The target was myoglobin from the parasitic roundworm Ascaris suum, a helical, heme-containing protein that binds oxygen.

Its sequence was: MATACVKSLESVQCGTCEKTIANGTEFYALLFDKHPDLRHYFKGNENLTGADVKKSDHFKKQGQRLLLACHVLAHLENDPASFKAYAREIVDPHLRMSVHLEPKLWSEFWPIWLDYLSTKESVDDATKNAWLALGKKFSDECLDHLKNLGQPH

The starting design, a minibinder of 63 residues, had the sequence: MSEEEKEADEEFKELRLQLIRLARRLKYQAKTDPEKAEEYQEKYDVILMLMKEADLPFTEKDL

Structure prediction before any mutation:
């Protein structure tokens, strides 16, 4: 039986067609328009508007990667070992590429994700709570991994 | 190739390898846990479907 998280992803499919690419850029457009304080994490793109983001080849790729990660995490929600392993896999490239997110951003992503989902579908309390619970598991694991690697957590 | 394009290419290579490793893990779990084998197989199939949809290449040799 599909979880609430998995069911909610029907409105935000990932892929390489125009519609599915737009799902990802729309997330980043919302982030840039509603959370301009976070733009500094996107070096070389700090002055883009949401409209600029929607036209950006960079954010088409970033959006695809973001949606893919959310889809994978949702499908692993009931497999703690695989979920944990994948969360660690997401953290590692950030360190290798010298992308250092403030520790709180790993958890602060999830309210922004829910705001985005709300633009695509009606999000009831059960779905909201399911994503927040998944998000807490994800952020706790990411921060624990960073701590074990001697990084800011 | 610009520095930005080089970083994006490396990110795609990393993402591909991450999902291949995850698929291998799920396949191993399906083999070693008969009680949950169907569940692990379903997750394995979803991961491969997501890789195809994201244009992340793989072959049977990778799995």
């Amino acid at each position: 039986m599909a979880t609430a998280c998995v069911k909610s992803l029907e409105s935000v499919q990932c892929g390489t067609c125009e519609k599915t690419i737009a799902n990802g850029t729309e997330f980043y457009a919302l982030l840039f328009d509603k959370h301009p304080d976070l733009r500094h994490y996107f070096k070389g793109n700090e002055n883009l508007t949401g409209a600029d983001v929607k036209k950006s080849d960079h954010f088409k790729k970033q959006g695809q990667r973001l949606l893919l990660a959310c889809h994978v995490l949702a499908h692993l929600e009931n497999d703690p070992a695989s979920f944990k392993a994948y969360a660690r896999e997401i953290v590692d490239p950030h360190l290798r590429m010298s992308v250092h997110l403030e520790p709180k951003l790993w958890s602060e992503f999830w309210p922004i994700w829910l705001d985005y989902l709300s633009t695509k579908e009606s999000v009831d309390d059960a779905t909201k709570n399911a994503w927040l619970a998944l998000g807490k598991k994800f952020s706790d694991e990411c921060l624990d991994h960073l701590k074990n690697l001697g990084q800011p957590h | 190739m610009s520095e930005e394009e080089k970083e994006a290419d490396e990110e795609f290579k990393e993402l591909r390898l991450q999902l291949i490793r995850l698929a291998r893990r799920l396949k191993y779990q399906a083999k070693t846990d008969p009680e949950k084998a169907e569940e692990y197989q379903e997750k394995y199939d979803v991961i491969l479907m997501l890789m195809k949809e994201a244009d992340l290449p793989f072959t049977e040799k990778d799995l």

The site lay mostly on the target's helices, where a hydrophobic patch of Leu68, Val72, Leu76 and Tyr86 was accompanied by the charged Arg65, Glu89 and Arg96. The binder covered the patch with Leu15, Leu19 and Leu22 from its first helix and Ile47 and Leu50 from its second, while the first helix also supplied salt bridges. All structures and binding effects described here came from computation rather than measurement. Each step made a substitution in the best design so far, called the baseline, and was compared with it.

## Step 1: glutamate 39 to glutamine

Against the baseline, the glutamate 39 to glutamine variant tied on predicted affinity. Glu39, on the binder's second helix, had formed a hydrogen bond to the target's Asn78, whereas glutamine made no lasting contact. That bond appeared to contribute little, and the baseline stood.

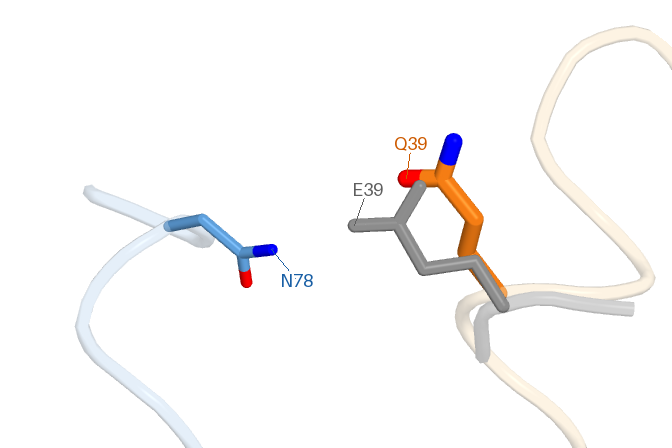
Glutamate 39 to glutamine near Asn78, with the old side chain in gray, the new one in orange and the target residue in blue. Throughout, dashed lines are the polar contacts of just the one model drawn; the discussion ignores those that don't recur across predictions.

## Step 2: glutamate 14 to aspartate

With glutamate 14 changed to aspartate, the design was predicted to rank alongside the baseline as a binder. The shorter acid, on the first helix, preserved the salt bridge to the target's Arg96 and also rested against Pro93. Either length of acid seemed adequate, and glutamate was retained.

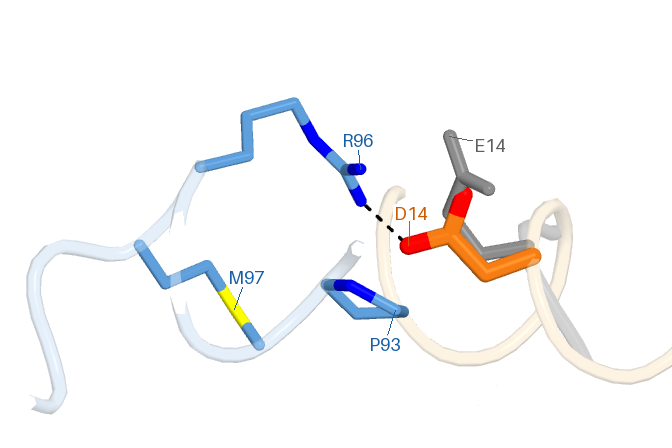
Glutamate 14 to aspartate, with the target's Pro93, Arg96 and Met97.

## Step 3: leucine 15 to serine

According to the structural model, changing leucine 15 to serine increased binding to the target. Leucine had reached from the first helix to the target's Arg65 and Leu68, which serine only grazed. On the binder's second helix, Ala54 gained a backbone hydrogen bond to the target's Gln64, while Leu50 lost contact with the target's Leu68. Removing bulk may have let the helices settle differently, although the contacts offered no clear explanation. This variant became the baseline.

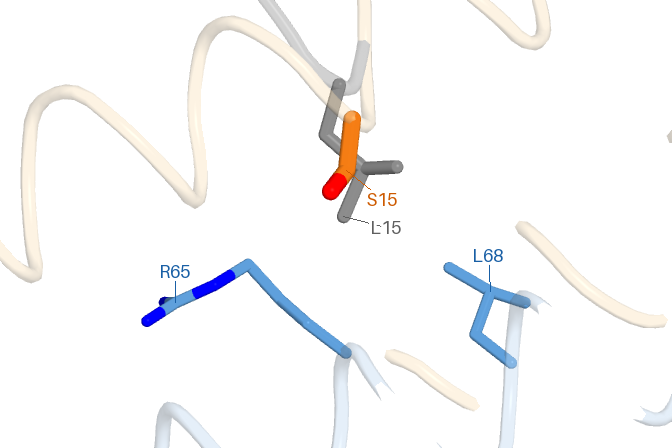
Leucine 15 to serine, with the target's Arg65 and Leu68.

## Step 4: alanine 54 to methionine

In predicted binding, the alanine 54 to methionine variant was improved. Alanine, on the second helix, had touched the target's Gln64 and Leu68. Methionine kept that packing, though without the backbone hydrogen bond, and extended to Cys14 and Gly15 in a target loop. Its long, flexible, nonpolar side chain probably covered surface that alanine could not reach. Elsewhere, the binder's Glu11 and Phe12 met the target's Lys61, while some packing against the target's Val72, Tyr86 and Met97 was lost. Met54 was carried forward with Ser15.

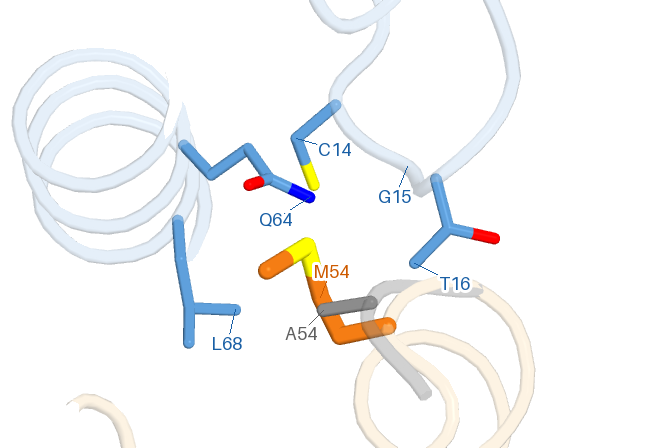
Alanine 54 to methionine, with the target's Cys14, Gly15, Thr16, Gln64 and Leu68.

## Step 5: leucine 17 to lysine

The leucine 17 to lysine variant drew level with the baseline on computed affinity. Neither residue at this first-helix position made a persistent contact with the target, which probably explained why the added charge mattered little. Leucine was kept.

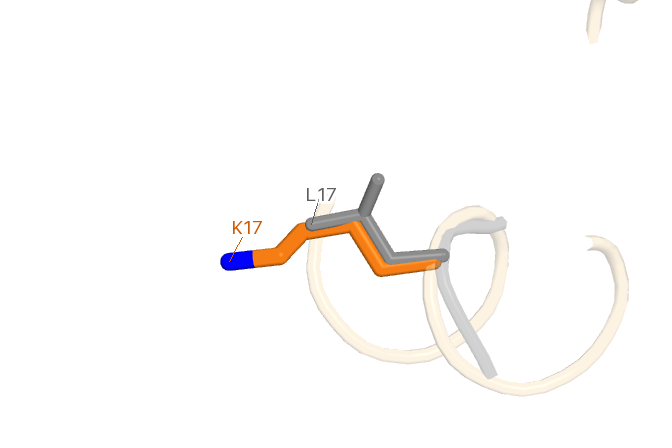
Leucine 17 to lysine, with no target residue near enough to be drawn.

## Step 6: valine 46 to glutamine

With valine 46 changed to glutamine, the design was expected to bind about as well as the baseline. Both side chains lay against the target's His75 from the second helix, suggesting that this contact tolerated a polar residue. The binder's Lys43 also gained contact with the target's Asp79, but the substitution was not adopted.

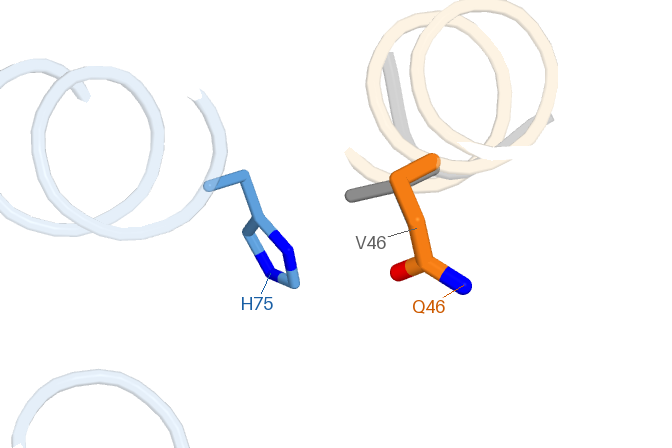
Valine 46 to glutamine, beside the target's His75.

## Step 7: arginine 25 to histidine

In the model, changing arginine 25 to histidine left binding unaffected. Arginine, on the first helix, had leaned on the target's Ser82. Histidine formed a hydrogen bond to that serine, while the binder's Gln29 lost its own. One bond may simply have replaced the other, and the baseline stood.

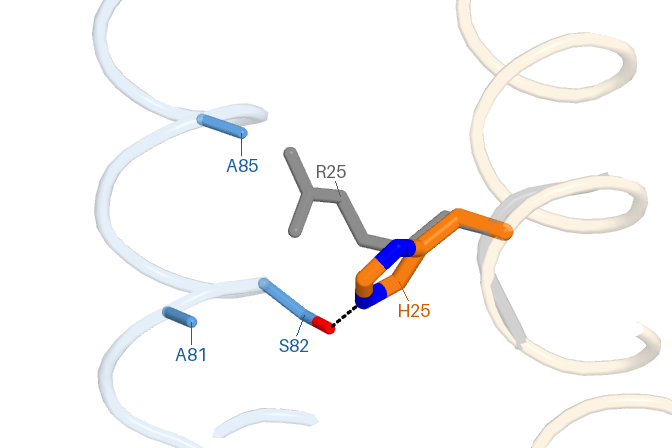
Arginine 25 to histidine, with the target's Ala81, Ser82 and Ala85.

## Step 8: arginine 25 to asparagine

Predicted binding was unchanged in the arginine 25 to asparagine variant. The shorter side chain scarcely reached the target's Ser82, and the hydrogen bond from the binder's Gln29 again disappeared, while its Lys43 met the target's Asp79. Close contact with Ser82 therefore seemed dispensable. Arginine remained.

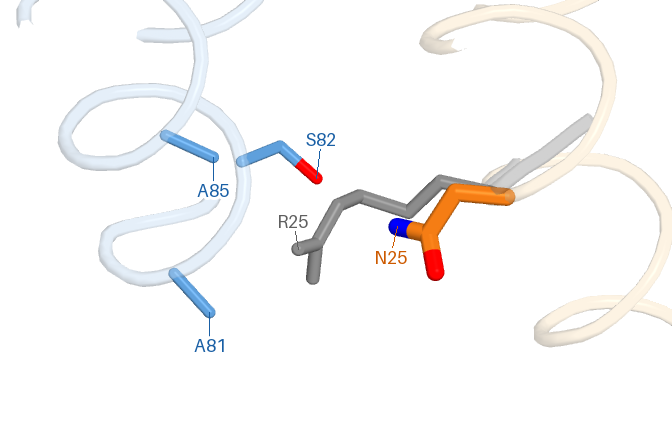
Arginine 25 to asparagine, with the target's Ala81, Ser82 and Ala85.

## Step 9: arginine 25 to valine

Against the baseline, the arginine 25 to valine variant tied on modelled affinity. Valine had no stable partner on the target, and the binder lost both Gln29's hydrogen bond to the target's Ser82 and Glu14's salt bridge to the target's Arg96. The tolerance of such different replacements suggested that position 25 carried little of the interface. Valine was not adopted.

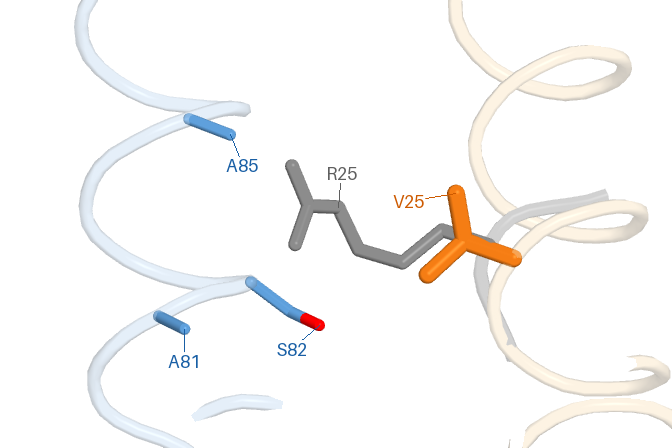
Arginine 25 to valine, with the target's Ala81, Ser82 and Ala85.

## Step 10: valine 46 to isoleucine

With valine 46 changed to isoleucine, the design ranked alongside the baseline in predicted binding. Isoleucine touched the target's His75 as valine had, and the binder's Leu50 lost contact with the target's Leu68. The extra carbon found no new partner, and valine stayed.

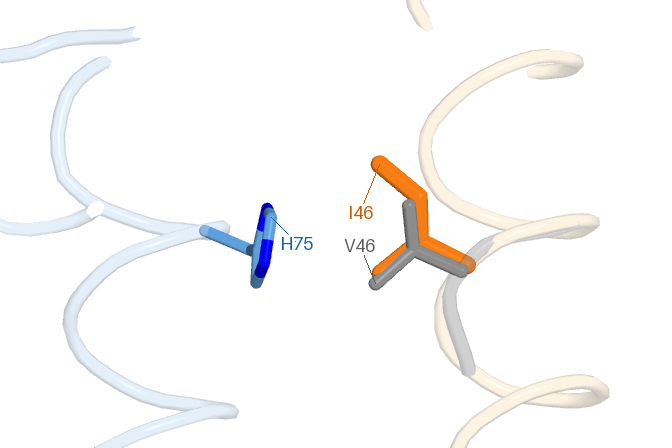
Valine 46 to isoleucine, beside the target's His75.

## Step 11: arginine 21 to glutamine

According to the model, changing arginine 21 to glutamine had no appreciable effect on binding. Arginine, on the first helix, had formed a salt bridge with the target's Glu89, which glutamine only brushed. Among other shifts, the binder's Ala8 and Glu11 gained packing against the target's Lys61 and Arg65, respectively. The bridge was apparently either of little value or compensated for, and arginine was retained.

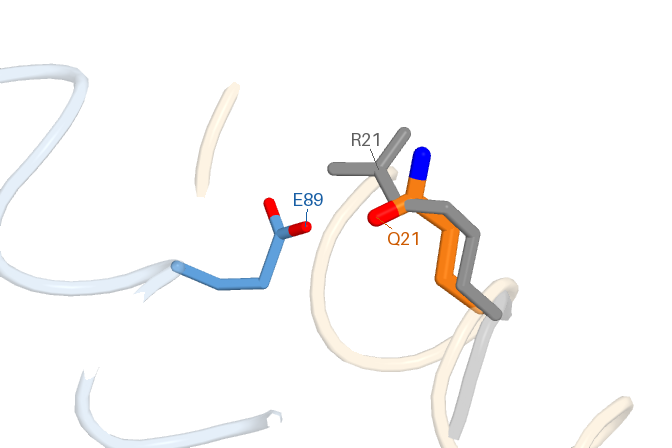
Arginine 21 to glutamine, beside the target's Glu89.

## Step 12: glutamine 18 to aspartate

Predicted binding was severely impaired in the glutamine 18 to aspartate variant. Glutamine, on the first helix, had lain against the target's Glu89 and formed a hydrogen bond to its backbone. Aspartate lost that bond and placed a negative charge close to the same glutamate, making repulsion a likely cause. The binder's Phe12 also parted from the target's Lys61 and Arg65, as did Leu50 from the target's Leu68. The substitution was rejected.

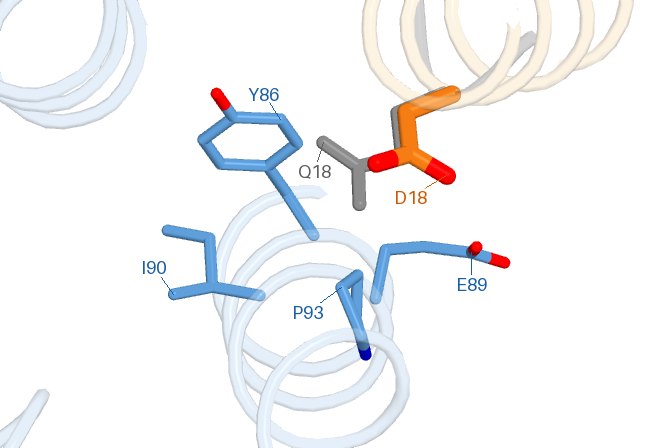
Glutamine 18 to aspartate, with the target's Tyr86, Glu89, Ile90 and Pro93.

## Step 13: valine 46 to threonine

The valine 46 to threonine variant matched the baseline on predicted affinity. Threonine, shaped like valine but bearing a hydroxyl group, maintained the contact with the target's His75. The position thus seemed indifferent to moderate changes in size and polarity, and valine was kept.

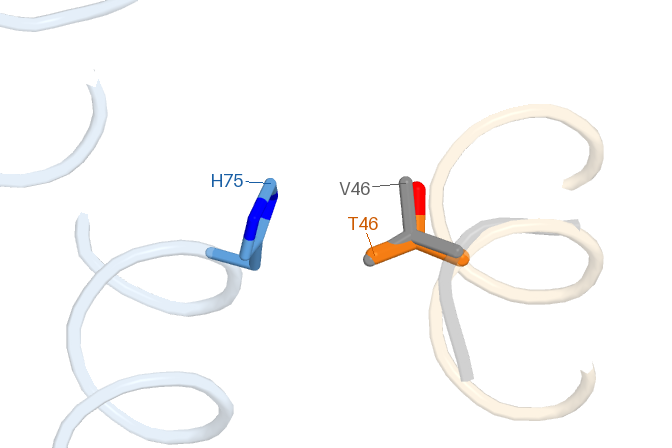
Valine 46 to threonine, beside the target's His75.

## Step 14: glutamine 18 to isoleucine

With glutamine 18 changed to isoleucine, the design was predicted to rank level with the baseline as a binder. Isoleucine gave up the hydrogen bond but nestled against the target's Tyr86, Glu89 and Ile90, while the binder's Leu19 lost contact with the target's Val72. Nonpolar packing may have made up for the bond, supporting the inference that aspartate had suffered chiefly from its charge. Glutamine remained.

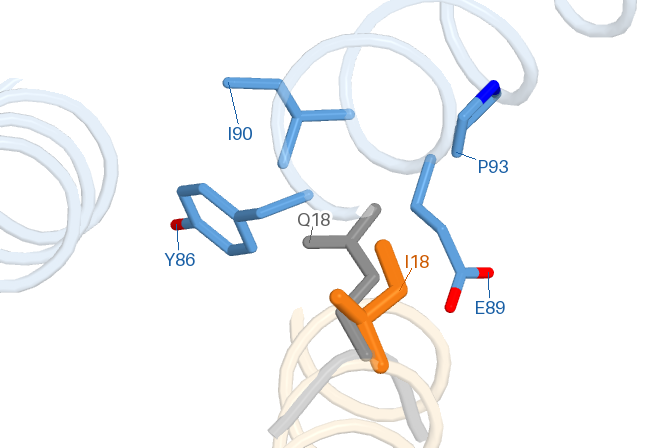
Glutamine 18 to isoleucine, with the target's Tyr86, Glu89, Ile90 and Pro93.

## Step 15: glutamate 11 to tryptophan

According to the structural model, changing glutamate 11 to tryptophan increased binding. Glutamate, on the first helix, had touched the target's Lys61 and held Arg65 through a salt bridge and a backbone hydrogen bond. Tryptophan instead lay against the target's Arg65, Pro93, His94 and Met97. Burying this surface under a broad aromatic ring was probably worth more than the polar interactions, for which water competes. The binder's Gln18 and Lys43 also gained contact with the target's Tyr86 and Asp79, respectively. This variant became the baseline.

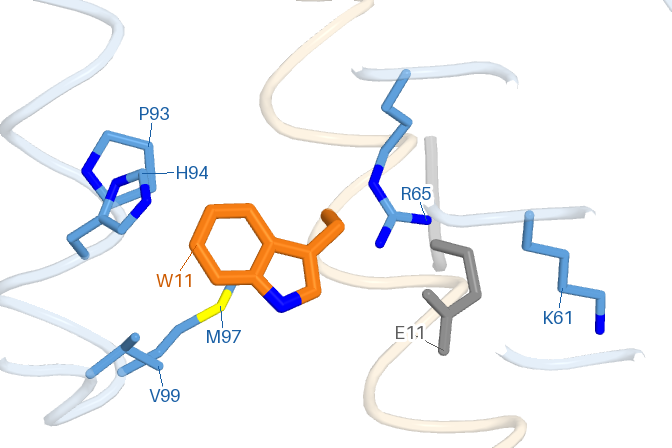
Glutamate 11 to tryptophan, with the target's Lys61, Arg65, Pro93, His94, Met97 and Val99.

## Step 16: glutamate 14 to phenylalanine

In computed binding, the glutamate 14 to phenylalanine variant was impaired. Glutamate had touched the target's Pro93 and paired with Arg96, whereas the ring lay against the target's Tyr86 and Glu89. The binder also lost Arg21's salt bridge to Glu89 and Lys43's hydrogen bond to the target's Asn78. Since each salt bridge had disappeared earlier without penalty, the cost may have come from the combined losses or from accommodating the ring. Glutamate was retained.

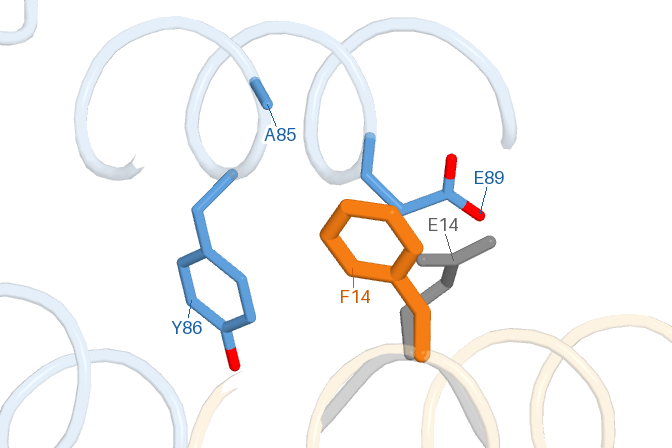
Glutamate 14 to phenylalanine, with the old binder laid onto the new pose beside the target's Ala85, Tyr86 and Glu89.

## Step 17: arginine 21 to tyrosine

Against the baseline, the arginine 21 to tyrosine variant tied on predicted affinity. Tyrosine rested against the target's Glu89 in place of the salt bridge. As with glutamine, a positive charge seemed unnecessary here, and the baseline stood.

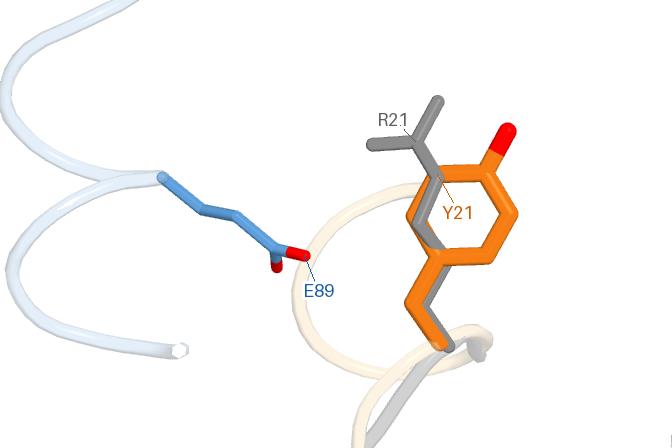
Arginine 21 to tyrosine, beside the target's Glu89.

## The best design and the target's preferences

The best design combined leucine 15 to serine, alanine 54 to methionine and glutamate 11 to tryptophan. It ranked far above the start in predicted binding, and its interface was modelled with confidence.

Its sequence was: MSEEEKEADEWFKESRLQLIRLARRLKYQAKTDPEKAEEYQEKYDVILMLMKEMDLPFTEKDL

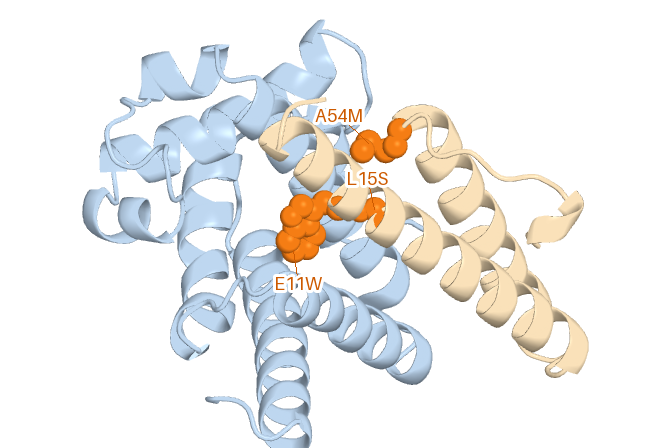
The final complex, with the target in pale blue, the binder in pale orange and the side chains that differ from the start as orange spheres.

In this model, the binder's Leu19, Leu22, Ile47 and Leu50 covered the target's Leu68, Val72 and Leu76, and its Phe12 lay against the target's Lys61, Gln64 and Arg65. These binder positions were never varied, so their importance was inferred from contacts alone. Around them, the predictions favored a large aromatic residue at position 11, a long nonpolar one at 54 and a small serine over leucine at 15.

The predictions also favored an uncharged residue at position 18, whether glutamine or isoleucine, and an acid over phenylalanine at 14. Positions 17, 21, 25, 39 and 46 tolerated every replacement tried without gaining from any. The changes to avoid were a bulky ring at position 14 and, above all, a negative charge at position 18 beside the target's Glu89.